# Side-chain changes in an antibody Fv against an acetolactate synthase small subunit domain protein

The target was an acetolactate synthase small subunit C-terminal domain-containing protein from a marine metagenome.

Target sequence (residues cited without a prefix): MKKLVPVHKVADFKRDDKNVIFKEMALFKVVGNNSKKEKALKACKKYNAVILDKTNRSYVIQITALRREIDIMAKNLKKFGLVSVSRTGAVAMTRGSEVFK

Starting Fv (heavy chain H: and light chain L:, each numbered sequentially): VH: EVQLVESGGGVVQPGGSLRLSCVASGFTLSRSNMNWVRQAPGKGLEWVAFVFNDGSLKYYAESVRGRFTISRDDSKNTVFLQMDSLRPEDTAIYYCAKEGSGYSDDDSPQYFAHWGQGTLVTVSS VL: QSALTQPASVSGSPGQSITISCTGTSSNDLEDDDVSWYRQHPGEAPKAIIFDDSRRPSGISNRFSGSKFGNTASLTISGLQAEDEADYYCAADDFVTGDLFGGGTKVTVL

The two are predicted to dock like this:
């Protein structure tokens, strides 16, 4: 992915760097009956989830959060029929008004 | 026909290592979640490890966390369990178990739909 | 210390119906979890007989039925036959606790 991003430079970021904002986006597909789907949606509310697709059998749910929070949600959704996960990995941006840092 | 064949069991001393293999046939392994479940002699079933259909999620029972590693090689239709720092309480028959793919309500990804016949691991001095 | 409580044994005569209970503990609440049931004959691998609380995999006799009310799941075997003598395990699909199986119930046909 780094080679596909049109940026002037790529900076290596440490996970614990307090001056850097880290986020990751994931798409989760869950399948099941209406009861299971309602439970999956309820579990996702605290992570500001967005429903991207809905059928009789399935939801596609988008979550943007810290990597650890994505990991927690994947584990919680397993019991509600999680069948697919697609994750970006963490993206990072430095805090403050400095340009090109 | 779905078939799962475990191998790699044997007798090993405490602290030793073994690698179990589960060779799958009759289904698309890359679409299935896979598990290891063990049963100590005369005891009940104990879930050990889980790997998601694309390999991206792995979960372990607390009793084996940090000592066992589940992995998959879908190009060889094989799931592995690397067991390190073995203890006498790890003595058991180890089963490979397949969940459904989720393509229909009858193929649920939430139960152990198919099981192998197991491979025996004995950890003793 | 199984998260799911099953009776150690249940017995019945040929032709009777028997019921095996599976009750969640404080660490594993079954109301939100789908329950599955597995039969194991001596010396054999387990075989799934019920999933999604009440559904039967292909090839499983309709003599086997499952249900769940609140925190208790039940497996009922009607028309009990000699080949039903086996160990039966309930399981919940909840890797958060990591303790998926009940302790097992030995069914004896008298």
């Amino acid at each position: 992915m780094k080679k596909l991003v049109p940026v002037h430079k790529v900076a290596d970021f440490k996970r614990d760097d307090k001056n850097v904002i880290f986020k990751e986006m994931a798409l989760f597909k869950v399948v099941g009956n209406n009861s299971k789907k309602e439970k999956a949606l309820k579990a996702c509310k605290k992570y500001n989830a967005v429903i991207l697709d809905k059928t009789n059998r399935s939801y596609v749910i988008q979550i943007t959060a810290l990597r650890r929070e994505i990991d927690i949600m994947a584990k919680n959704l397993k019991k509600f029929g999680l069948v697919s996960v697609s994750r970006t990995g963490a993206v990072a941006m430095t805090r403050g008004s400095e340009v090109f840092k | 026909e779905v078939q799962l064949v475990e191998s790699g069991g044997g007798v090993v001393q405490p602290g030793g290592s073994l690698r179990l293999s589960c060779v799958a046939s009759g289904f698309t392994l890359s679409r299935s979640n896979m598990n290891w479940v063990r049963q100590a002699p005369g005891k009940g079933l104990e879930w050990v490890a889980f790997v998601f259909n694309d390999g991206s999620l792995k979960y372990y029972a607390e009793s084996v966390r940090g000592r066992f590693t589940i992995s998959r090689d879908d190009s060889k239709n094989t799931v592995f369990l690397q067991m390190d720092s073995l203890r006498p309480e790890d003595t058991a028959i180890y089963y490979c178990a397949k969940e459904g793919s989720g393509y229909s309500d009858d193929d649920s990804p939430q139960y152990f739909a198919h099981w192998g016949q197991g491979t025996l691991v004995t950890v003793s001095s | 210390q199984s998260a799911l409580t099953q009776p150690a044994s249940v017995s019945g005569s040929p032709g009777q119906s028997i019921t095996i209970s599976c009750t969640g503990t404080s660490s594993n609440d079954l109301e939100d979890d789908d329950v599955s049931w597995y039969r194991q004959h001596p010396g054999e691998a387990p075989k799934a007989i019920i999933f999604d609380d009440s559904r039967r995999p292909s090839g499983i006799s309709n003599r086997f039925s499952g249900s769940k009310f609140g925190n208790t799941a039940s497996l009922t075997i009607s028309g009990l036959q000699a080949e039903d003598e086996a160990d039966y395990y309930c399981a919940a699909d909840d890797f958060v606790t990591g303790d998926l199986f009940g302790g097992g119930t030995k069914v004896t046909v008298l």

All structures and shifts in binding described here were predicted by computation, and none was measured.

## H:Gly102Pro

Proline in place of H:Gly102 was predicted to improve binding over the starting design. This CDR-H3 position kept its backbone hydrogen bond to Arg57 and gained packing against Val31, while neighbouring H:Tyr103 settled onto Val31 and Val83. The rigid ring probably shaped the loop to fit these nonpolar strand residues, although H:Pro109 lost a backbone bond to Lys78. This candidate became the template for further changes.

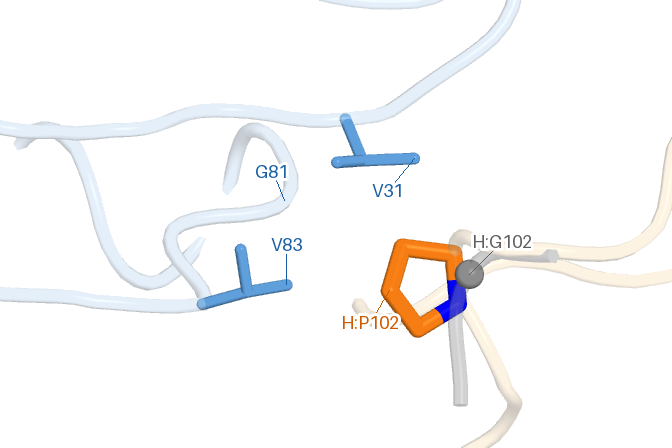
Proline (orange) in place of H:Gly102 (gray, overlaid on the new pose), with target residues Val31, Gly81 and Val83 in blue. Throughout, dashed lines are the polar contacts of just the one model drawn; a bond that most other predictions lack is treated as absent in the text.

## H:Leu57Pro, H:Glu99Arg and H:Pro102Phe

With proline in place of H:Leu57, arginine in place of H:Glu99 and phenylalanine in place of H:Pro102, the candidate ranked far lower than the template. No reliable pose emerged. The leucine had touched Ala74, the proline Val31, and the glutamate had paired with Lys78, which arginine might repel.

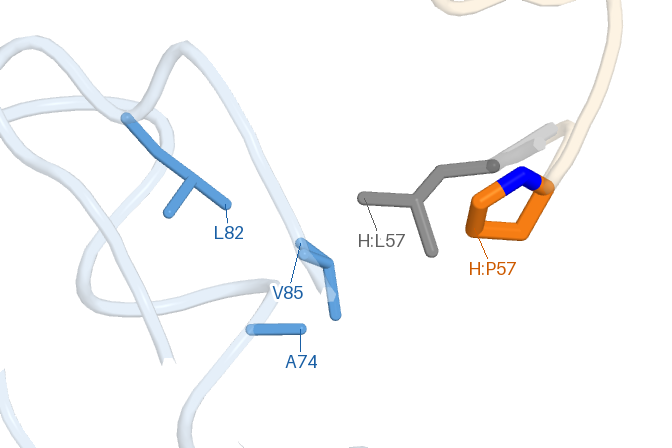
Proline in place of H:Leu57, overlaid on the template pose near Ala74, Leu82 and Val85.

## H:Tyr59Lys, H:Ser104Gly, H:Ser108Asn and L:Phe95Leu

Lysine in place of H:Tyr59, glycine in place of H:Ser104, asparagine in place of H:Ser108 and leucine in place of L:Phe95 were together expected to hurt greatly. The new contacts were uncertain. The two aromatic rings had rested on Lys75 and Lys78, where another positive charge was plausibly unwelcome.

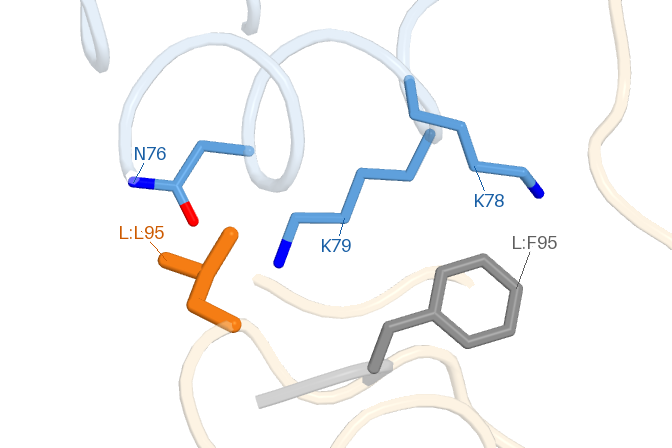
Leucine in place of L:Phe95, overlaid on the template pose near Asn76, Lys78 and Lys79.

## L:Asp93Tyr

Tyrosine in place of L:Asp93 underperformed in silico. This CDR-L3 residue still lay against Lys78 and Lys79, but its salt bridge to Lys78 became a hydrogen bond. H:Tyr103 also left both valines, and either loss could have mattered.

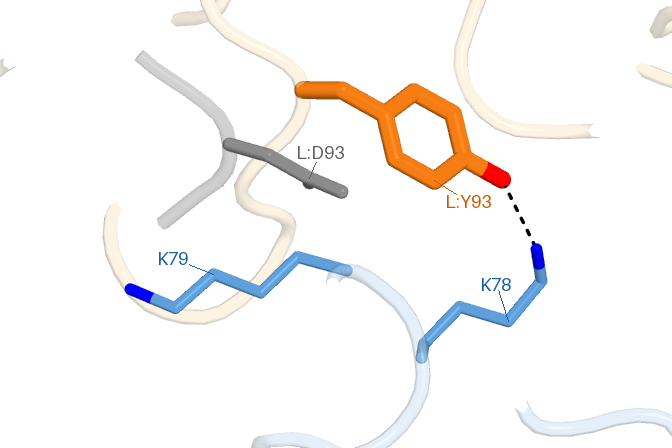
Tyrosine in place of L:Asp93, beside Lys78 and Lys79.

## H:Asp105Glu, H:Gln110Asn and L:Asp99Trp

Glutamate in place of H:Asp105, asparagine in place of H:Gln110 and tryptophan in place of L:Asp99 were jointly predicted to stabilize the complex. Glutamate preserved the salt bridge to Arg57. The shorter asparagine stayed against Lys79 but gave up hydrogen bonds to Lys36 and the Lys79 backbone. Tryptophan grazed Lys78, whereas the aspartate had made no lasting contact.

Packing grew elsewhere, including H:Pro102 on Val83, while the bridge from H:Glu99 to Lys78 disappeared. These mixed shifts did not clearly explain the gain. All three changes entered the template.

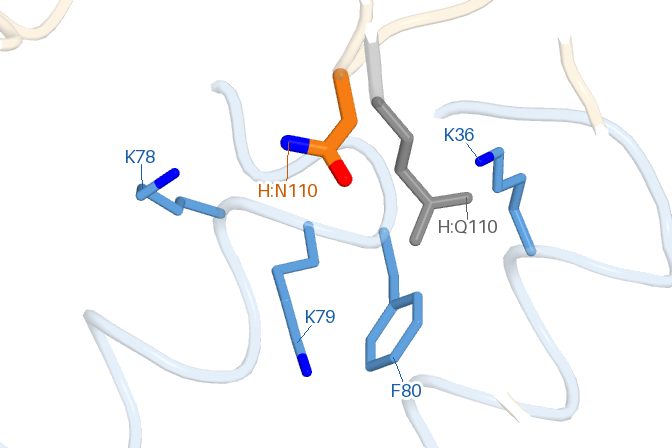
Asparagine in place of H:Gln110, with Lys36, Lys78, Lys79 and Phe80.

## L:Asp93Tyr on the updated template

This time, tyrosine in place of L:Asp93 ranked about level with the template. It traded the Lys78 salt bridge for packing on that lysine and a hydrogen bond to the Lys75 backbone. H:Glu99 regained its own bridge to Lys78, perhaps compensating. The change was not kept.

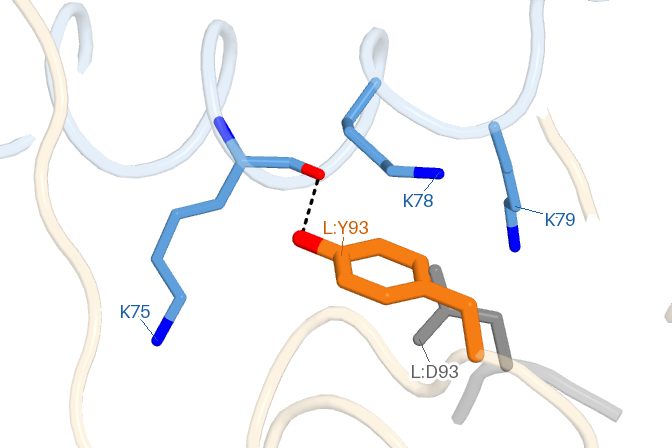
Tyrosine in place of L:Asp93, among Lys75, Lys78 and Lys79.

## H:Phe52Leu, H:Tyr59Phe and H:Pro109Asp

Leucine in place of H:Phe52, phenylalanine in place of H:Tyr59 and aspartate in place of H:Pro109 were predicted to impair binding severely. The original residues had covered, respectively, Leu82 to Ser84, Lys75 and Lys78, and Lys36 and Gly81. Disturbing three packing sites at once may explain why no dependable pose appeared.

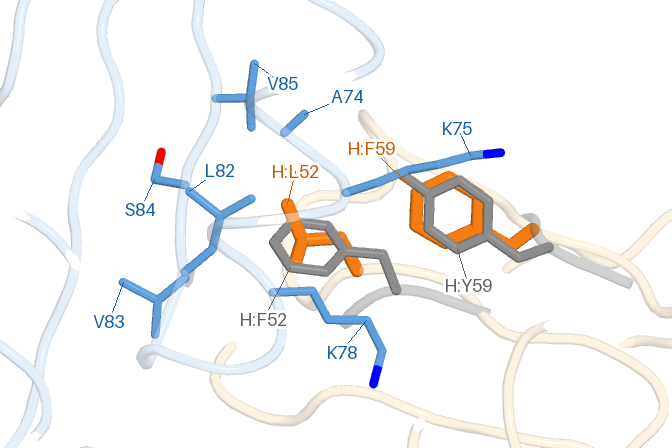
Leucine in place of H:Phe52 and phenylalanine in place of H:Tyr59, near Lys75, Lys78 and Leu82 to Val85.

## H:Tyr59Leu

Leucine in place of H:Tyr59 ranked far lower. It touched Lys75 and Lys78 from CDR-H2 just as tyrosine had, although L:Phe95 lost a backbone hydrogen bond to Lys75. The contacts hardly accounted for so large a drop, but a broad ring may cover the lysines' hydrocarbon stems better.

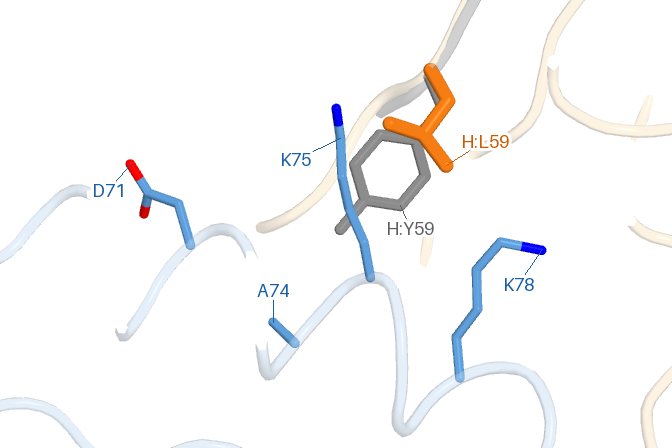
Leucine in place of H:Tyr59, with Asp71, Ala74, Lys75 and Lys78.

## L:Phe95Gly

Glycine in place of L:Phe95 was expected neither to help nor to hurt. Packing against the helix at Ile72, Lys75 and Asn76 gave way to glancing contact, while L:Val96 took over the backbone bond to Lys75. The ring thus seemed dispensable, though the template retained it.

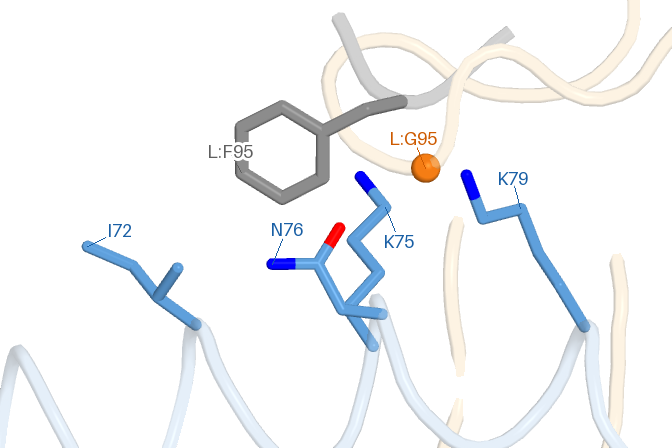
Glycine in place of L:Phe95, facing Ile72, Lys75, Asn76 and Lys79.

## H:Leu57Met, H:Asn110Tyr and L:Asp33Glu

A candidate carrying methionine in place of H:Leu57, tyrosine in place of H:Asn110 and glutamate in place of L:Asp33 underperformed badly in silico. It could not be placed with confidence. Tyrosine may have crowded the asparagine's site against Lys79, but the changes beside Ala74 and Lys39 could also have contributed.

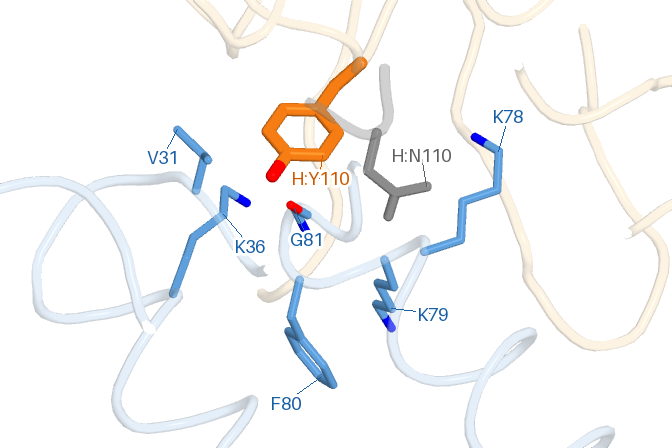
Tyrosine in place of H:Asn110, near Val31, Lys36 and Lys78 to Gly81.

## H:Tyr103Trp, L:Asp33Gly and L:Asp93Lys

Tryptophan in place of H:Tyr103, glycine in place of L:Asp33 and lysine in place of L:Asp93 were predicted to destabilize the complex greatly. The pose was unresolved. Turning an acidic partner of Lys78 into a like charge was one plausible cause, and extra bulk over Val31 and Val83 another.

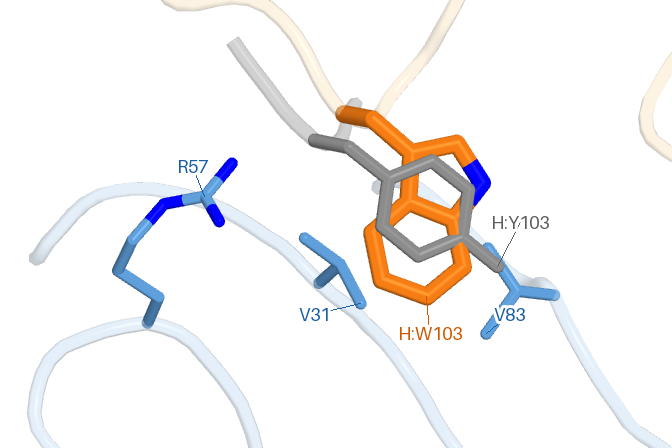
Tryptophan in place of H:Tyr103, with Val31, Arg57 and Val83.

## H:Tyr59Gln, H:Ser104Trp and L:Asp52Tyr

Combining glutamine in place of H:Tyr59, tryptophan in place of H:Ser104 and tyrosine in place of L:Asp52 gave a much lower rank. The changes removed the ring on Lys75 and Lys78, added bulk near Arg57 and took away an acid paired with Lys36. Without a trustworthy pose, the new contacts remained unknown.

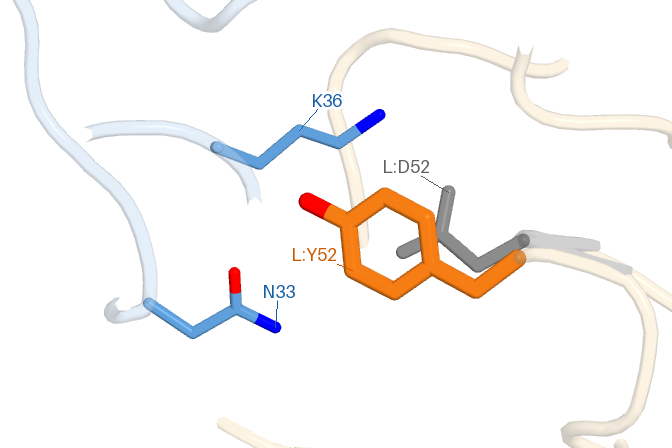
Tyrosine in place of L:Asp52, overlaid on the template pose near the target's Asn33 and Lys36.

## H:Tyr103Phe, L:Asp33Asn, L:Asp93Tyr and L:Gly98Leu

With phenylalanine in place of H:Tyr103, asparagine in place of L:Asp33, tyrosine in place of L:Asp93 and leucine in place of L:Gly98, the candidate outperformed the template in silico. Phenylalanine covered Val31 and Val83 without needing a hydroxyl. In CDR-L1, L:Asn33 turned a marginal contact with Lys79 into a hydrogen bond, and in CDR-L3, L:Leu98 just reached Lys75.

L:Tyr93 again bonded to the Lys75 backbone as H:Glu99 took over the Lys78 salt bridge. Since that change alone had been neutral, the gain probably required at least one of its companions. All four were carried forward.

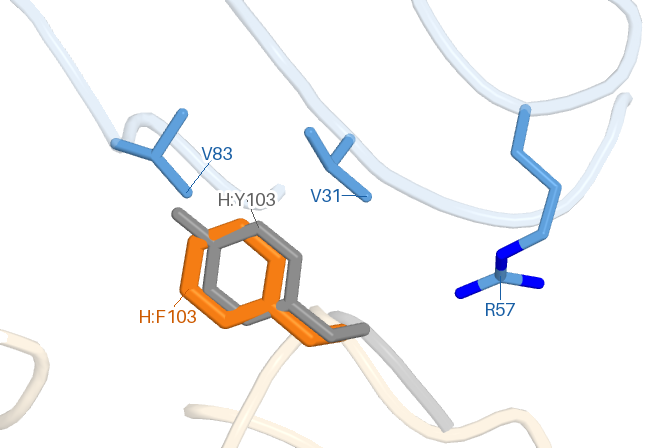
Phenylalanine in place of H:Tyr103, with Val31, Arg57 and Val83.

## H:Phe103Pro

Proline in place of H:Phe103 was expected to hurt. It made a backbone hydrogen bond to Arg57 but abandoned Val31 and Val83, suggesting that covering the valines was worth more than the added polar bond.

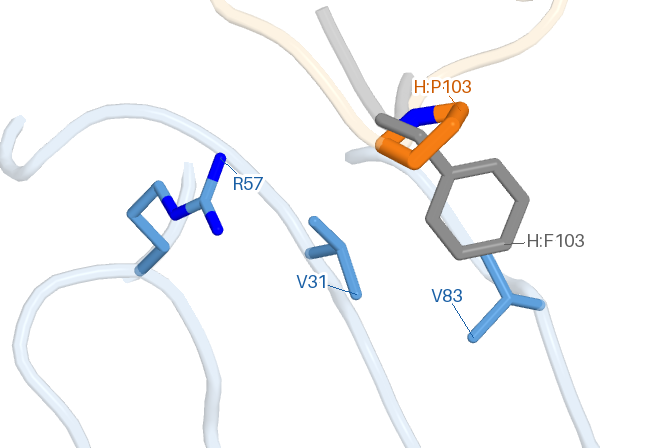
Proline in place of H:Phe103, near Val31, Arg57 and Val83.

## H:Phe52Leu, H:Ser104Arg and L:Asp32Pro

Leucine in place of H:Phe52, arginine in place of H:Ser104 and proline in place of L:Asp32 were predicted to impair binding sharply. Leucine still lay along Leu82 to Ser84, and the other two positions still only brushed Arg57 and Lys79. However, L:Asp94 lost its salt bridge to Lys79. That loss, the smaller side chain or repulsion from Arg57 might have been responsible.

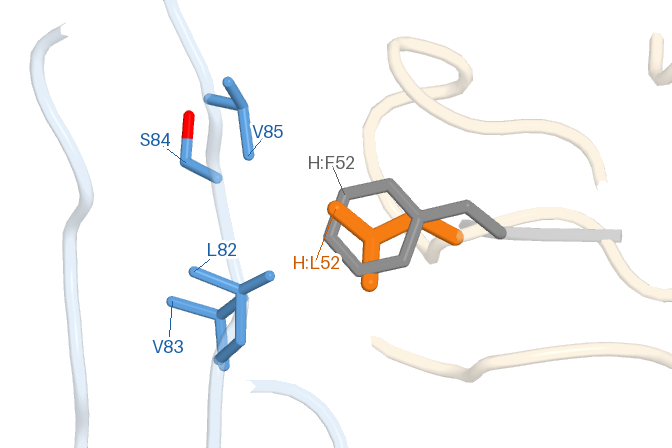
Leucine in place of H:Phe52, alongside Leu82 to Val85.

## H:Pro102Phe

On its own, phenylalanine in place of H:Pro102 ranked lower. Packing on Val83 survived, but the backbone bond to Arg57 vanished and H:Phe103 slipped off Val31. Proline's advantage over both glycine and phenylalanine pointed to loop shape more than to size.

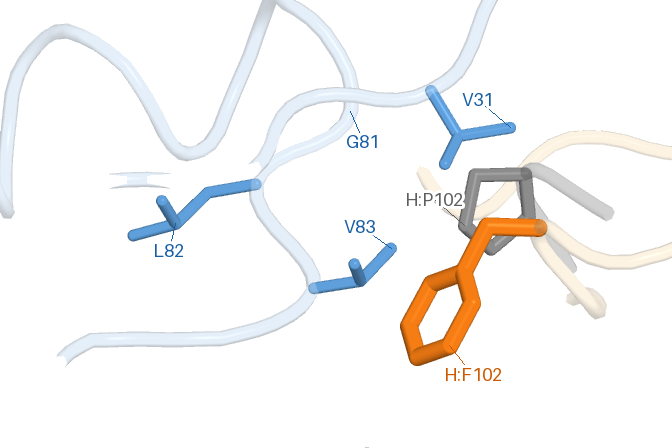
Phenylalanine in place of H:Pro102, with Val31 and Gly81 to Val83.

## H:Glu99Leu, H:Pro109Gly, L:Asp32Thr and L:Tyr93Phe

Leucine in place of H:Glu99, glycine in place of H:Pro109, threonine in place of L:Asp32 and phenylalanine in place of L:Tyr93 were predicted to destabilize the complex severely. No convincing pose was found. The candidate lacked both the acid paired with Lys78 and the hydroxyl available to the Lys75 backbone, and glycine may have loosened CDR-H3.

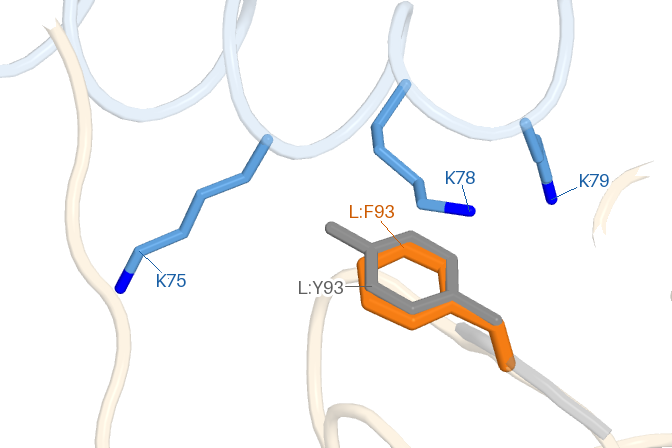
Phenylalanine in place of L:Tyr93, overlaid on the template pose near Lys75, Lys78 and Lys79.

## The resulting design and what the predictions favored

The best design ranked far higher than the start. It carried H:Pro102, H:Phe103, H:Glu105, H:Asn110, L:Asn33, L:Tyr93, L:Leu98 and L:Trp99.

Final sequence: VH: EVQLVESGGGVVQPGGSLRLSCVASGFTLSRSNMNWVRQAPGKGLEWVAFVFNDGSLKYYAESVRGRFTISRDDSKNTVFLQMDSLRPEDTAIYYCAKEGSPFSEDDSPNYFAHWGQGTLVTVSS VL: QSALTQPASVSGSPGQSITISCTGTSSNDLEDNDVSWYRQHPGEAPKAIIFDDSRRPSGISNRFSGSKFGNTASLTISGLQAEDEADYYCAAYDFVTLWLFGGGTKVTVL

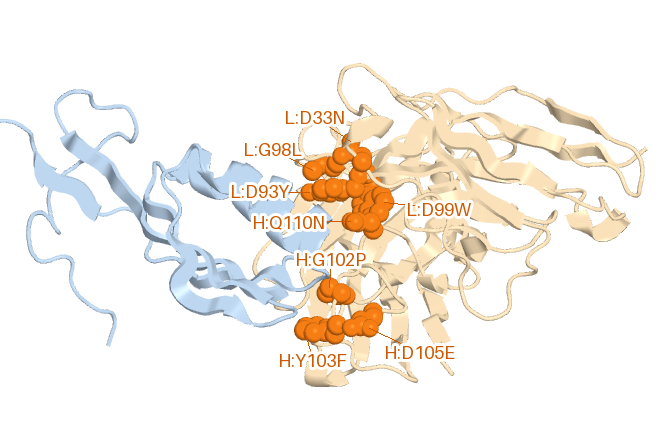
The final complex, with the target pale blue, the binder pale orange and side chains differing from the start as orange spheres.

The predictions favored nonpolar cover for the target's strands: proline at H:102, an aromatic ring at H:103 over Val31 and Val83 and, less certainly, phenylalanine at H:52. On the helix they favored tyrosine at H:59 against Lys75, whereas the ring at L:95 appeared optional and the value of tyrosine at L:93 depended on its surroundings.

The target's basic residues were met by acids in the best model: H:Glu99 at Lys78, H:Glu105 at Arg57, L:Asp34 at Lys36 and L:Asp94 at Lys79. Single changes argued against replacing H:Tyr59 with leucine, enlarging H:Pro102 or removing the aromatic ring at H:103. Added positive charge near this basic surface also looked best avoided, although that evidence came only from combined changes.